Side-chain changes in a minibinder against a TOG domain protein

The target was a TOG domain-containing protein from Bilateria, possibly a single domain of it. Its binding site was a largely helical surface that mixed charged, polar and hydrophobic side chains.

Target sequence: METLDSFLPNVTTQDTRKRIQAHQDLVPYLSDPHSSLTCPEMDEFIGGLVGWVNCSNYKISMNGLEILCLMVDRMGEDFKIHVSSVLPAVVDRLGDAKDQVREMAQQLLLKIMMPATSPQFVFDRIQGSFTHKLWRVRDEVLICLQNTVNTYGARSLQLSKIVPSICKLLDDQNSQVRETAIMTLAEVYRHVGERVRQDLAKKGIAPQRLNQIYAKFDEVKHSGGMLATADFGEYNSYLDLQGKKMQIFYVT

Starting sequence of the 64-residue minibinder: MKKLDKRLKKLAKAYEKQGIDPKNKDDYKLLKRLARTAKVLGLPEAYKEIEKILAKIEEARAKS

Computed backbone of the complex, before any changes:
């Protein structure tokens, strides 16, 4: 009887042809909800997939990301114990030259957040990547934050602990990272509203930079893009980021 | 998953109700990312609604 364990040799090999064959076989296997996930050396299996993700060949790294997405879907909460070994490789793929690799990495991060873990669990473990050596990784972690707020809501994160990292990136050496940092604050503003403006006034941001941020907030507000309404409840739940009280609220 | 599907569908409808500016590239990019998220997470009602809104924006952009 075929089990997940039967793929282990071809997942853990360095042979590119065997890895490609393993991917071709694993996609339909894992897409079948009734297939067995029995694998005594699951740590070794996941470690092999991490090896694929770390491969310079983008086809292999894409295949690794895809199989990990399927593993997260099938394992559910059982995937949580593997997250620490997987996250560094996924974060590195946020710096990939290929847009489709970066997009798959973004989607895997979102899948890991629910139901295996939580958005805050993931951000607690990737926040160091706001200072990653590669500017594209710093940029993509900001985009991950935007994706998370849009998908799971502003209450899914302790924003008061994350905003200082966004603010440091306002002075990043890379201009795209600086722009994305402003847009990330604008996205938080879109969901939360005017309390974000009040909090930023207290962060010691240079006045010229703060005016730039507020101009972006005004653009969002005047374009009709604000989502901070009573209809979603998120506006009224945003606690003061200086605040004495913080609510964590997951959309599940 | 049903709760998340409903949330993203409601979010997409709020974007549409607010009259997303077809020239606002940031709003378009946000919606494209949200559509991909809905597809990947298996949220079919949200996906359908977001794609419908994107089609309207793309049509409006082509005319301008």
């Amino acid at each position: 009887m075929e089990t997940l364990d039967s793929f282990l040799p071809n997942v853990t090999t360095q042979d590119t042809r065997k890895r490609i064959q393993a991917h071709q076989d694993l996609v339909p296997y894992l897409s079948d909800p009734h297939s067995s996930l029995t694998c005594p050396e699951m740590d070794e299996f996941i470690g092999g997939l991490v090896g694929w993700v770390n491969c310079s060949n983008y086809k292999i790294s894409m295949n690794g990301l895809e199989i990990l997405c399927l593993m997260v879907d099938r394992m559910g909460e059982d995937f949580k114990i593997h997250v620490s070994s997987v996250l560094p490789a996924v974060v590195d793929r946020l710096g990939d030259a290929k847009d489709q690799v970066r997009e798959m990495a973004q989607q895997l991060l979102l899948k890991i957040m629910m139901p295996a873990t939580s958005p805050q669990f993931v951000f607690d473990r990737i926040q160091g990547s706001f200072t990653h050596k590669l500017w594209r990784v710093r940029d993509e972690v900001l985009i991950c934050l935007q994706n998370t707020v849009n998908t799971y809501g502003a209450r899914s994160l302790q924003l008061s602990k994350i905003v200082p990292s966004i603010c440091k990136l306002l002075d990043d050496q890379n201009s795209q990272v600086r722009e994305t940092a402003i847009m990330t604050l604008a996205e938080v503003y879109r969901h939360v509203g005017e309390r974000v403006r009040q909090d930023l006034a207290k962060k010691g941001i240079a006045p010229q930079r703060l005016n730039q941020i507020y101009a972006k907030f005004d653009e969002v507000k005047h374009s009709g893009g604000m989502l901070a309404t009573a209809d979603f409840g998120e506006y009224n739940s945003y606690l003061d980021l200086q605040g004495k009280k913080m609510q964590i609220f997951y959309v599940t | 998953m049903k709760k998340l599907d409903k949330r993203l569908k409601k979010l997409a409808k709020a974007y549409e109700k607010q009259g997303i500016d077809p020239k606002n590239k940031d709003d378009y990019k946000l919606l494209k990312r949200l559509a991909r998220t809905a597809k990947v997470l298996g949220l079919p009602e949200a996906y359908k609604e977001i794609e419908k809104i994107l089609a309207k924006i793309e049509e409006a952009r082509a005319k301008s």

All structures and all effects on binding were computed, not measured. Each mutant was built from the best design so far, called the template, and compared with it. Below, residues numbered above 100 belong to the target and the rest to the binder.

At the start, the binder's first helix laid Leu4, Leu8, Leu11 and Tyr15 across the target's Tyr152, Thr151, Leu227 and Arg190. Its second helix ran along the site from Asp27, paired with the target's Arg190, to Val40 and Leu41, which rested on Lys111.

When T37F was introduced, the predicted verdict for binding was impairment. In the second helix, Thr37 had rested against the target's Leu110 and Thr151. Phenylalanine kept Leu110 but met Gln107 and Asn147 in place of Thr151. A bulky, nonpolar ring was probably a poor fit between these polar amides, and the starting design remained the template.

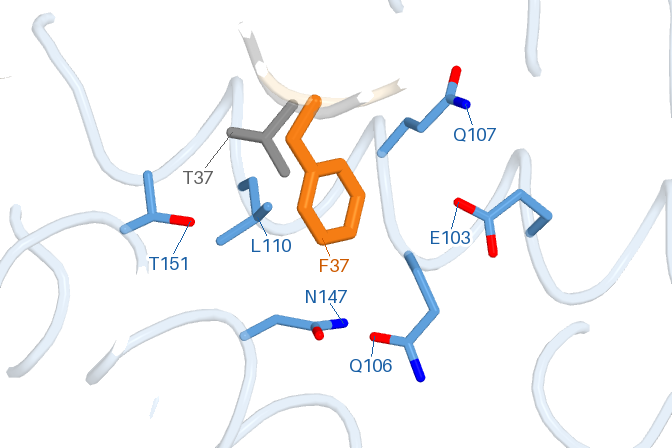
T37F near the target's Gln107, Leu110, Asn147 and Thr151, with the old side chain gray, the new one orange and target residues blue. Each close-up shows one of several predicted models, with close polar atoms joined by dashes; the description keeps to bonds found in a majority of the models.

On the next prediction, R33Y made binding weaker. Arg33, also in the second helix, had lain against the target's Ile143 and hydrogen-bonded to Gln146, whereas tyrosine only grazed Asn147. Arginine offers a flexible hydrocarbon stem with a polar tip, a combination that the rigid ring apparently could not replace. Arg33 stayed.

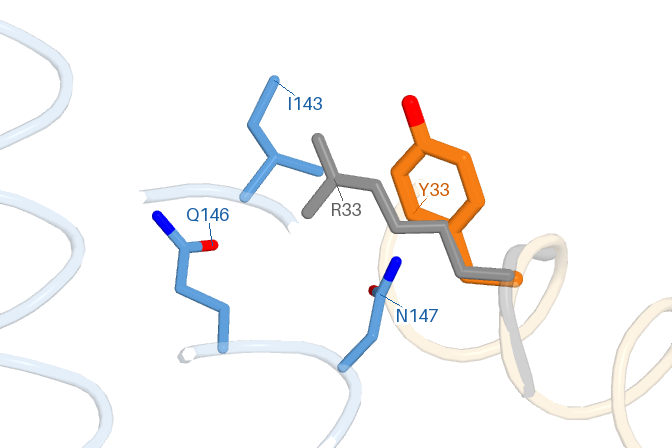
R33Y beside the target's Ile143, Gln146 and Asn147.

T37K likely disfavored complex formation, and by a wide margin. Threonine had sat against the target's Leu110 and Thr151, but the lysine mutant could not be placed reliably, so its contacts were unknown. One possibility was that a long, charged side chain was costly to bury beside a leucine. The change was dropped.

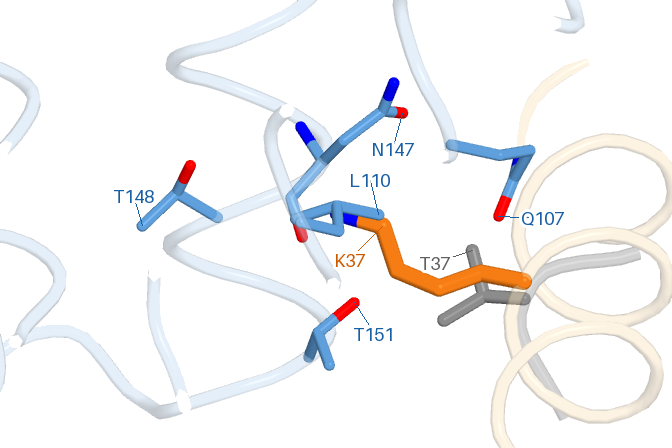
T37K laid onto the earlier design's pose, near the target's Leu110, Asn147 and Thr151.

With D27H/V40A, the computed verdict for binding was improvement. In the second helix, His27 gave up aspartate's salt bridge to the target's Arg190 and found no stable partner. Ala40 lost valine's side-chain contact with Gln107 and Lys111 but preserved the backbone hydrogen bond to Lys111. Meanwhile, the binder's Tyr15 gained a hydrogen bond to Asn150 and contact with Glu187, which may have outweighed those losses. Neither change could be credited alone, and both entered the template.

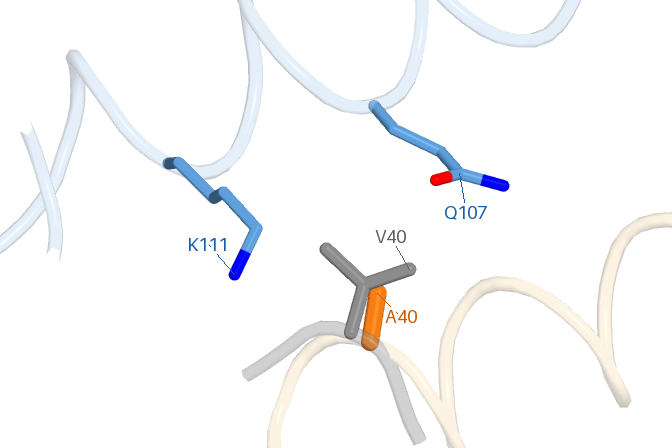
V40A beside the target's Gln107 and Lys111.

As modelled, R7S made binding little different. Arg7 in the first helix had leaned on the target's Thr151, while the short serine held no lasting contact. The binder's Leu4 picked up Thr151, perhaps compensating. The template kept its arginine.

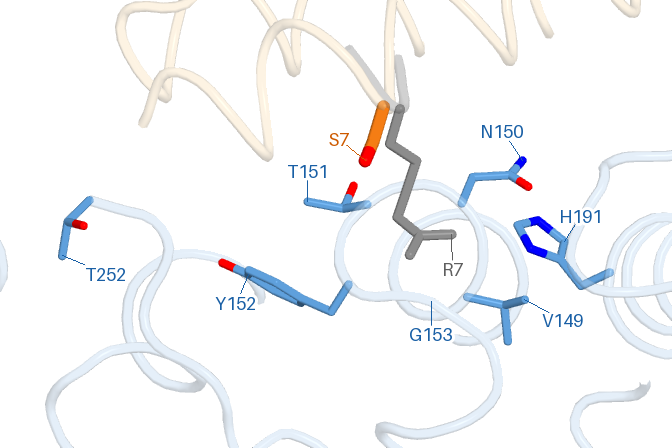
R7S near the target's Asn150, Thr151, Tyr152 and Gly153.

K17H likely disfavored complex formation. At this first-helix position, lysine and histidine alike only brushed the target's Ser223 and Gly224. Histidine is shorter and mostly uncharged, but the contacts did not explain the result. Lys17 was retained.

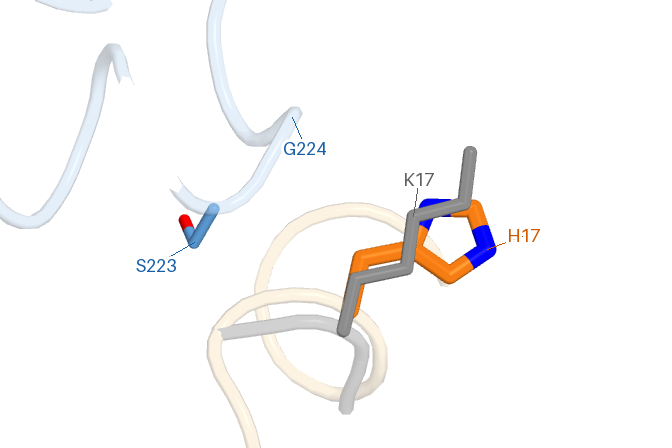
K17H beside the target's Ser223 and Gly224.

When Y15K/R33W was introduced, the predicted verdict was severe impairment. Tyr15 had hydrogen-bonded to the target's Asn150 and Glu187 while lying against Glu187 and Arg190. Lysine formed a salt bridge with Glu187 but brought its positive charge close to Arg190, a reminder that an acid's neighbors matter too. Arg33, which in this template paired with Glu103 and touched Ile143, became a tryptophan against Leu110 and Asn147. Either change could have done the damage, and new hydrogen bonds from the binder's Arg7 and Thr37 did not rescue the mutant. It was discarded.

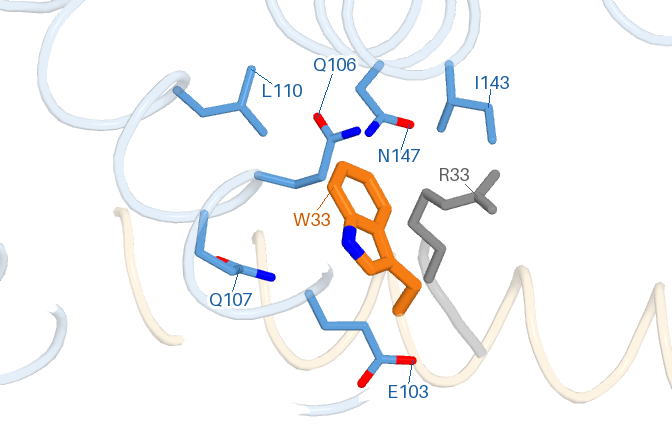
R33W among the target's Glu103, Leu110, Ile143 and Asn147.

By prediction, A14N/R36D made binding weaker. Ala14 in the first helix had fitted against the target's loop residue Gly225, and Arg36 in the second against Glu103. Neither replacement held a contact. The binder shifted, with Arg7 leaving Thr151 and Tyr15 losing its bond to Asn150 and its packing against Glu187. Asparagine may have crowded the loop, or aspartate may have been repelled by Glu103. Neither change was kept.

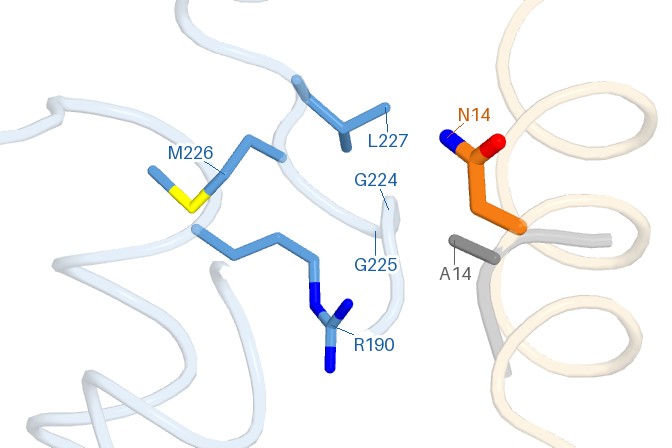
A14N near the target's Gly224, Gly225, Met226 and Leu227.

R7L/A40T likely worked against complex formation. Leu7 lost arginine's contact with the target's Thr151. Thr40 retained the backbone bond to Lys111, pressed against Gln107 and Lys111, and added a hydrogen bond to Gln107. Since serine had been tolerated at position 7, extra bulk at position 40 was a plausible cause, though it was not tested alone. Added contacts did not guarantee a gain, and the template stood.

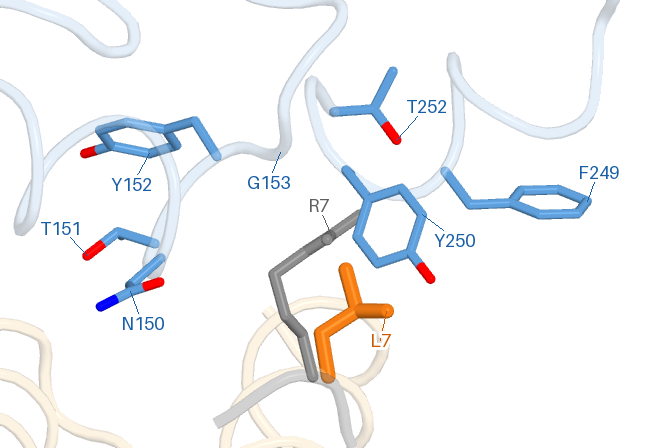
R7L near the target's Asn150, Thr151, Tyr152 and Gly153.

With I20K, the computed verdict for binding was improvement. Neither isoleucine nor lysine at this first-helix position engaged the target consistently. Elsewhere, the binder's Asp26 gained a salt bridge to Lys216, and Arg33 recovered its hydrogen bond to Gln146. The benefit therefore seemed indirect, perhaps a subtle adjustment in how the helices sat. Lys20 joined the template.

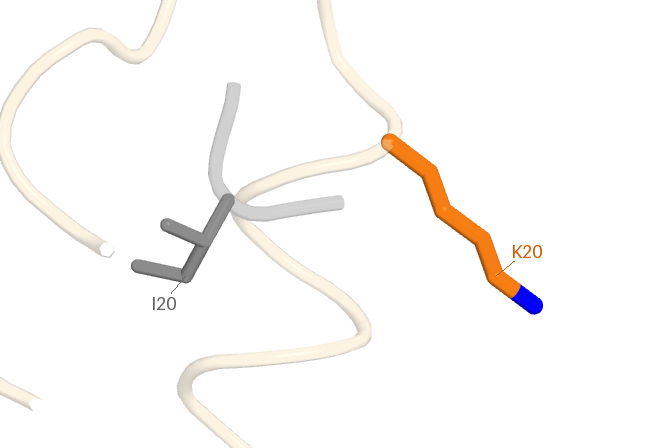
I20K with the old binder laid onto the new pose and no target residue close enough to be drawn.

On the next prediction, R36K left binding about the same. Lysine reproduced both arginine's close contact and its salt bridge with the target's Glu103. This suggested that a long, positively charged side chain was sufficient here, whichever group carried the charge. The template kept Arg36.

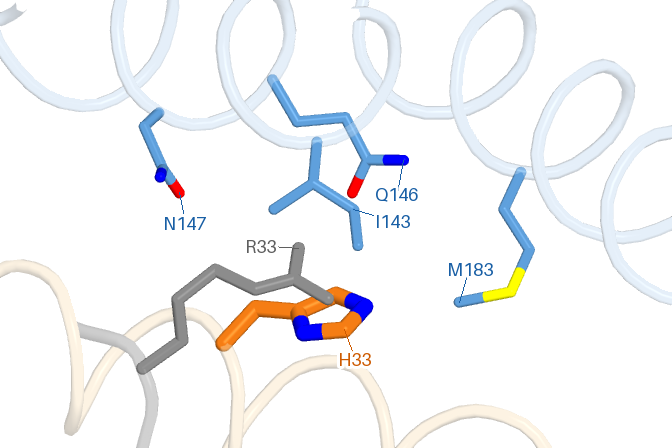
R33H near the target's Ile143, Gln146, Asn147 and Met183.

R33H, a separate mutant of the same template that was tried just before R36K, likely disfavored complex formation strongly. Histidine still touched the target's Ile143 but lost the hydrogen bond to Gln146, presumably for lack of reach. The binder's Arg36 also lost its salt bridge to Glu103, while Asp26 left Met183 and came near the like-charged Glu219. Although Leu30 gained contact with Glu187, the second helix appeared less well seated, and Arg33 stayed.

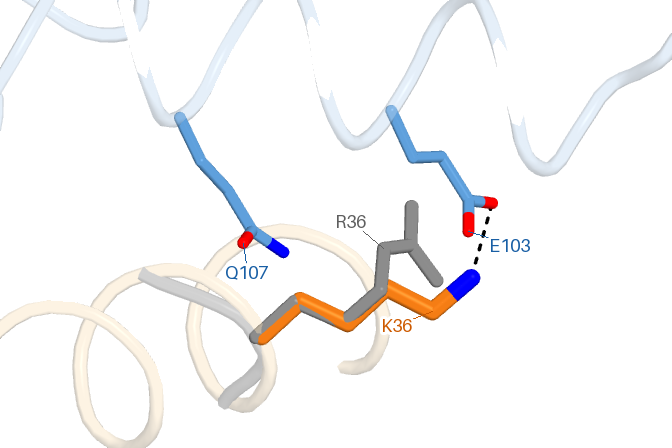
R36K beside the target's Glu103 and Gln107.

When Q18L was introduced, the predicted verdict was improvement. Gln18 in the first helix had hydrogen-bonded to the target's Arg190 and touched Val220 and Ser223. Leucine gave up that bond and settled against Glu219 and Ser223. The binder's loop residue Asn24 gained a hydrogen bond to Glu219, and Leu30 met Glu187. Even polar residues expose nonpolar carbon atoms, and leucine probably covered these well. Leu18 was carried forward.

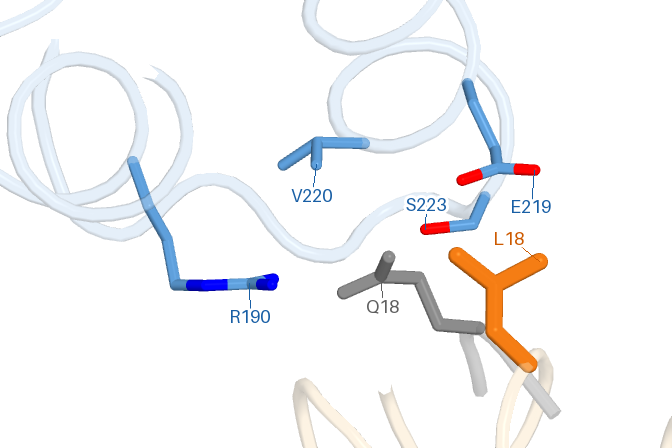
Q18L among the target's Arg190, Glu219, Val220 and Ser223.

As modelled, T37I made binding much weaker. In this template Thr37 only skimmed the target's Leu110 and Thr151, whereas isoleucine pressed on Leu110 and Asn147. In the first helix, Arg7 traded Thr151 for hydrogen bonds to the backbone of Val149 and Asn150, Lys10 left Leu227, and Lys17 left Ser223. Together with the phenylalanine and lysine results, this suggested little room for anything larger than threonine, which was retained.

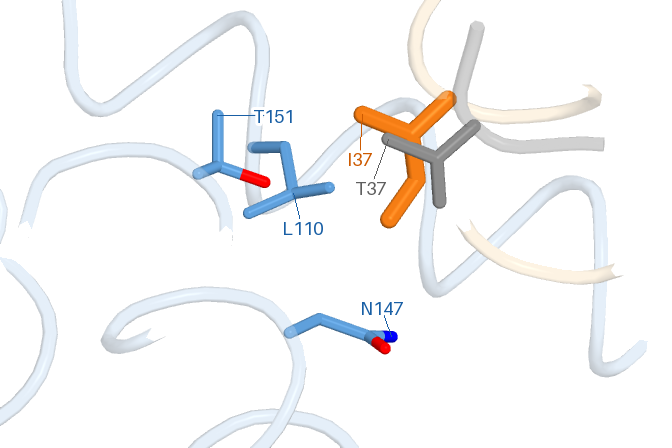
T37I beside the target's Leu110, Asn147 and Thr151.

L18V likely disfavored complex formation to a large degree. Valine kept leucine's contact with the target's Ser223 but not with Glu219. The binder's Lys17 also lost Ser223, though Arg33 gained a hydrogen bond to Asn147. Valine is shorter than both leucine and glutamine and branches nearer the backbone, so the position seemed to need reach as well as hydrophobicity. Leu18 stayed.

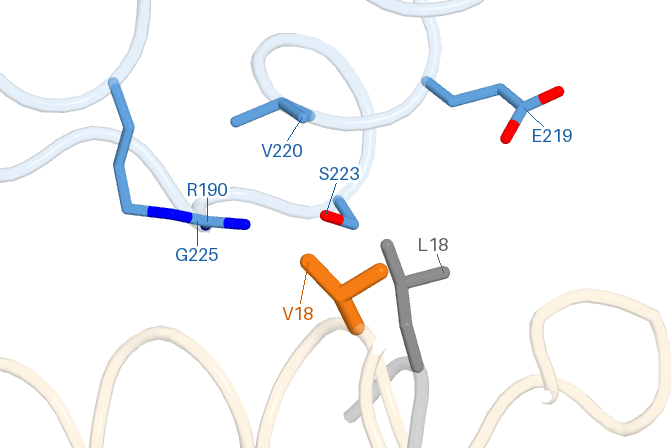
L18V near the target's Glu219, Val220 and Ser223.

With L41I, the computed verdict for binding was impairment. Leu41 in the second helix had made glancing contact with the target's Lys111, Thr151 and Tyr152, and isoleucine no longer reached Lys111. So small a difference explained little, although isoleucine's lower preference for helices may have contributed. The template was unchanged.

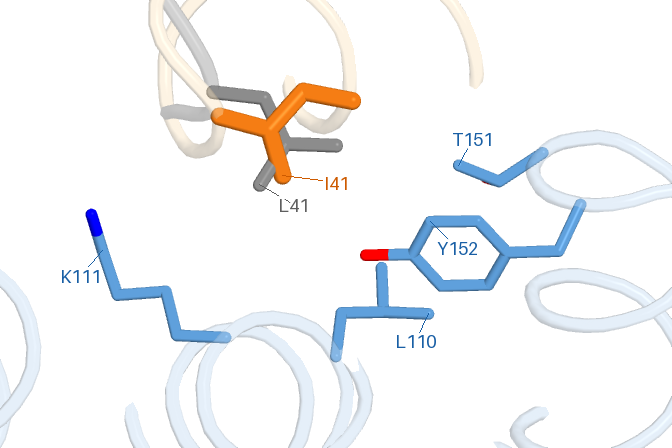
L41I near the target's Leu110, Lys111, Thr151 and Tyr152.

By prediction, L4I/K10A made binding stronger. In the first helix, Ile4 covered the target's Thr151 and Tyr152 as leucine had, while Ala10 met Phe232 in place of lysine's partner, Leu227. The binder's Arg7 moved its side-chain contact from Thr151 to Asn150 and Gly153. A small, helix-favoring alanine may have suited the aromatic ring, but the two effects were not separated. Both changes entered the template.

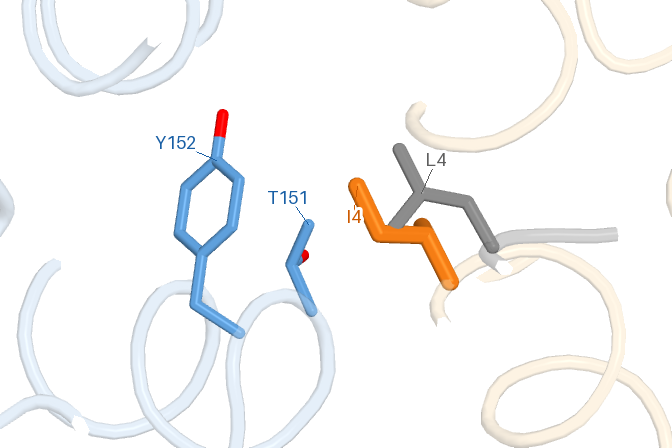
L4I beside the target's Thr151 and Tyr152.

R7H/R33Y likely disfavored complex formation heavily. Arg7 had lain along the target's Asn150, Gly153 and Phe232 and bonded to the backbone of Thr151. Histidine bonded instead to the backbone of Val149 and Asn150, touching Thr151 and Gly153. Tyr33 exchanged Ile143 and Gln146 for a hydrogen-bonded contact with Asn147. The binder's Thr37 gained Thr151, but Ile4, Ala10 and Lys17 lost Thr151, Phe232 and Ser223, respectively. R33Y had been unfavorable alone and probably contributed, while histidine's share was unclear. The pair was not kept.

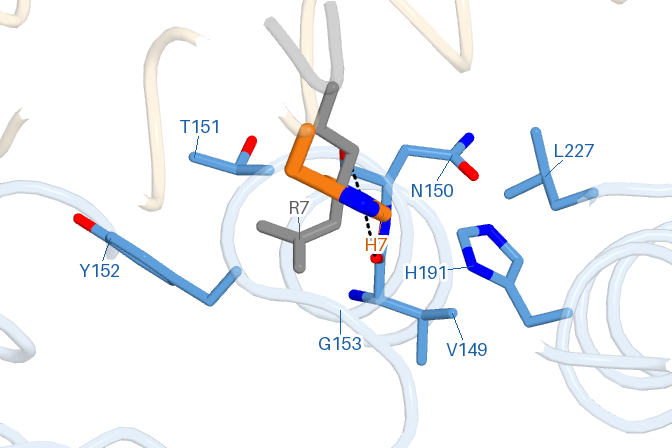
R7H near the target's Val149, Asn150, Thr151 and Gly153.

The best design overall carried L4I/K10A/Q18L/I20K/D27H/V40A. It was predicted to bind far better than the start, with a confidently modelled interface in which His27 now hydrogen-bonded to the target's Arg190.

Final sequence: MKKIDKRLKALAKAYEKLGKDPKNKDHYKLLKRLARTAKALGLPEAYKEIEKILAKIEEARAKS

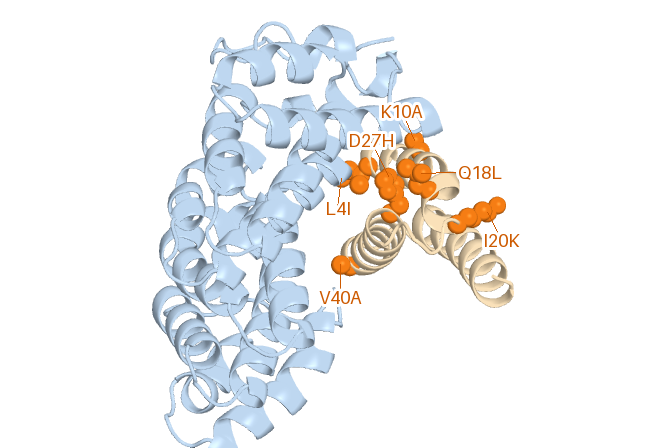
The final complex, with the target pale blue, the binder pale orange and side chains that differ from the start as orange spheres.

For this target, the predictions favored a first helix with well-fitted nonpolar side chains: Ile4 on the target's Thr151 and Tyr152, Ala10 on Phe232, Leu11 among Asn150, His191 and Leu227, Ala14 on Gly225, and Leu18 reaching Glu219 and Ser223. Tyr15 supplied both a ring and hydrogen bonds to Asn150 and Glu187. Lysine was preferred at positions 17 and 20, for less clear reasons.

On the second helix, they favored arginine at 33 to span Ile143 and Gln146, arginine or lysine at 36 facing Glu103, and the small threonine at 37. The best design also paired Asp26 with Lys216 and held Lys111 through a backbone bond from Ala40. The predictions argued against rings at 33, larger residues at 37, and side chains that branch near the backbone at 18 or 41. Less certainly, because the changes came in pairs, they argued against placing a positive charge beside the target's Arg190 or a negative one opposite Glu103.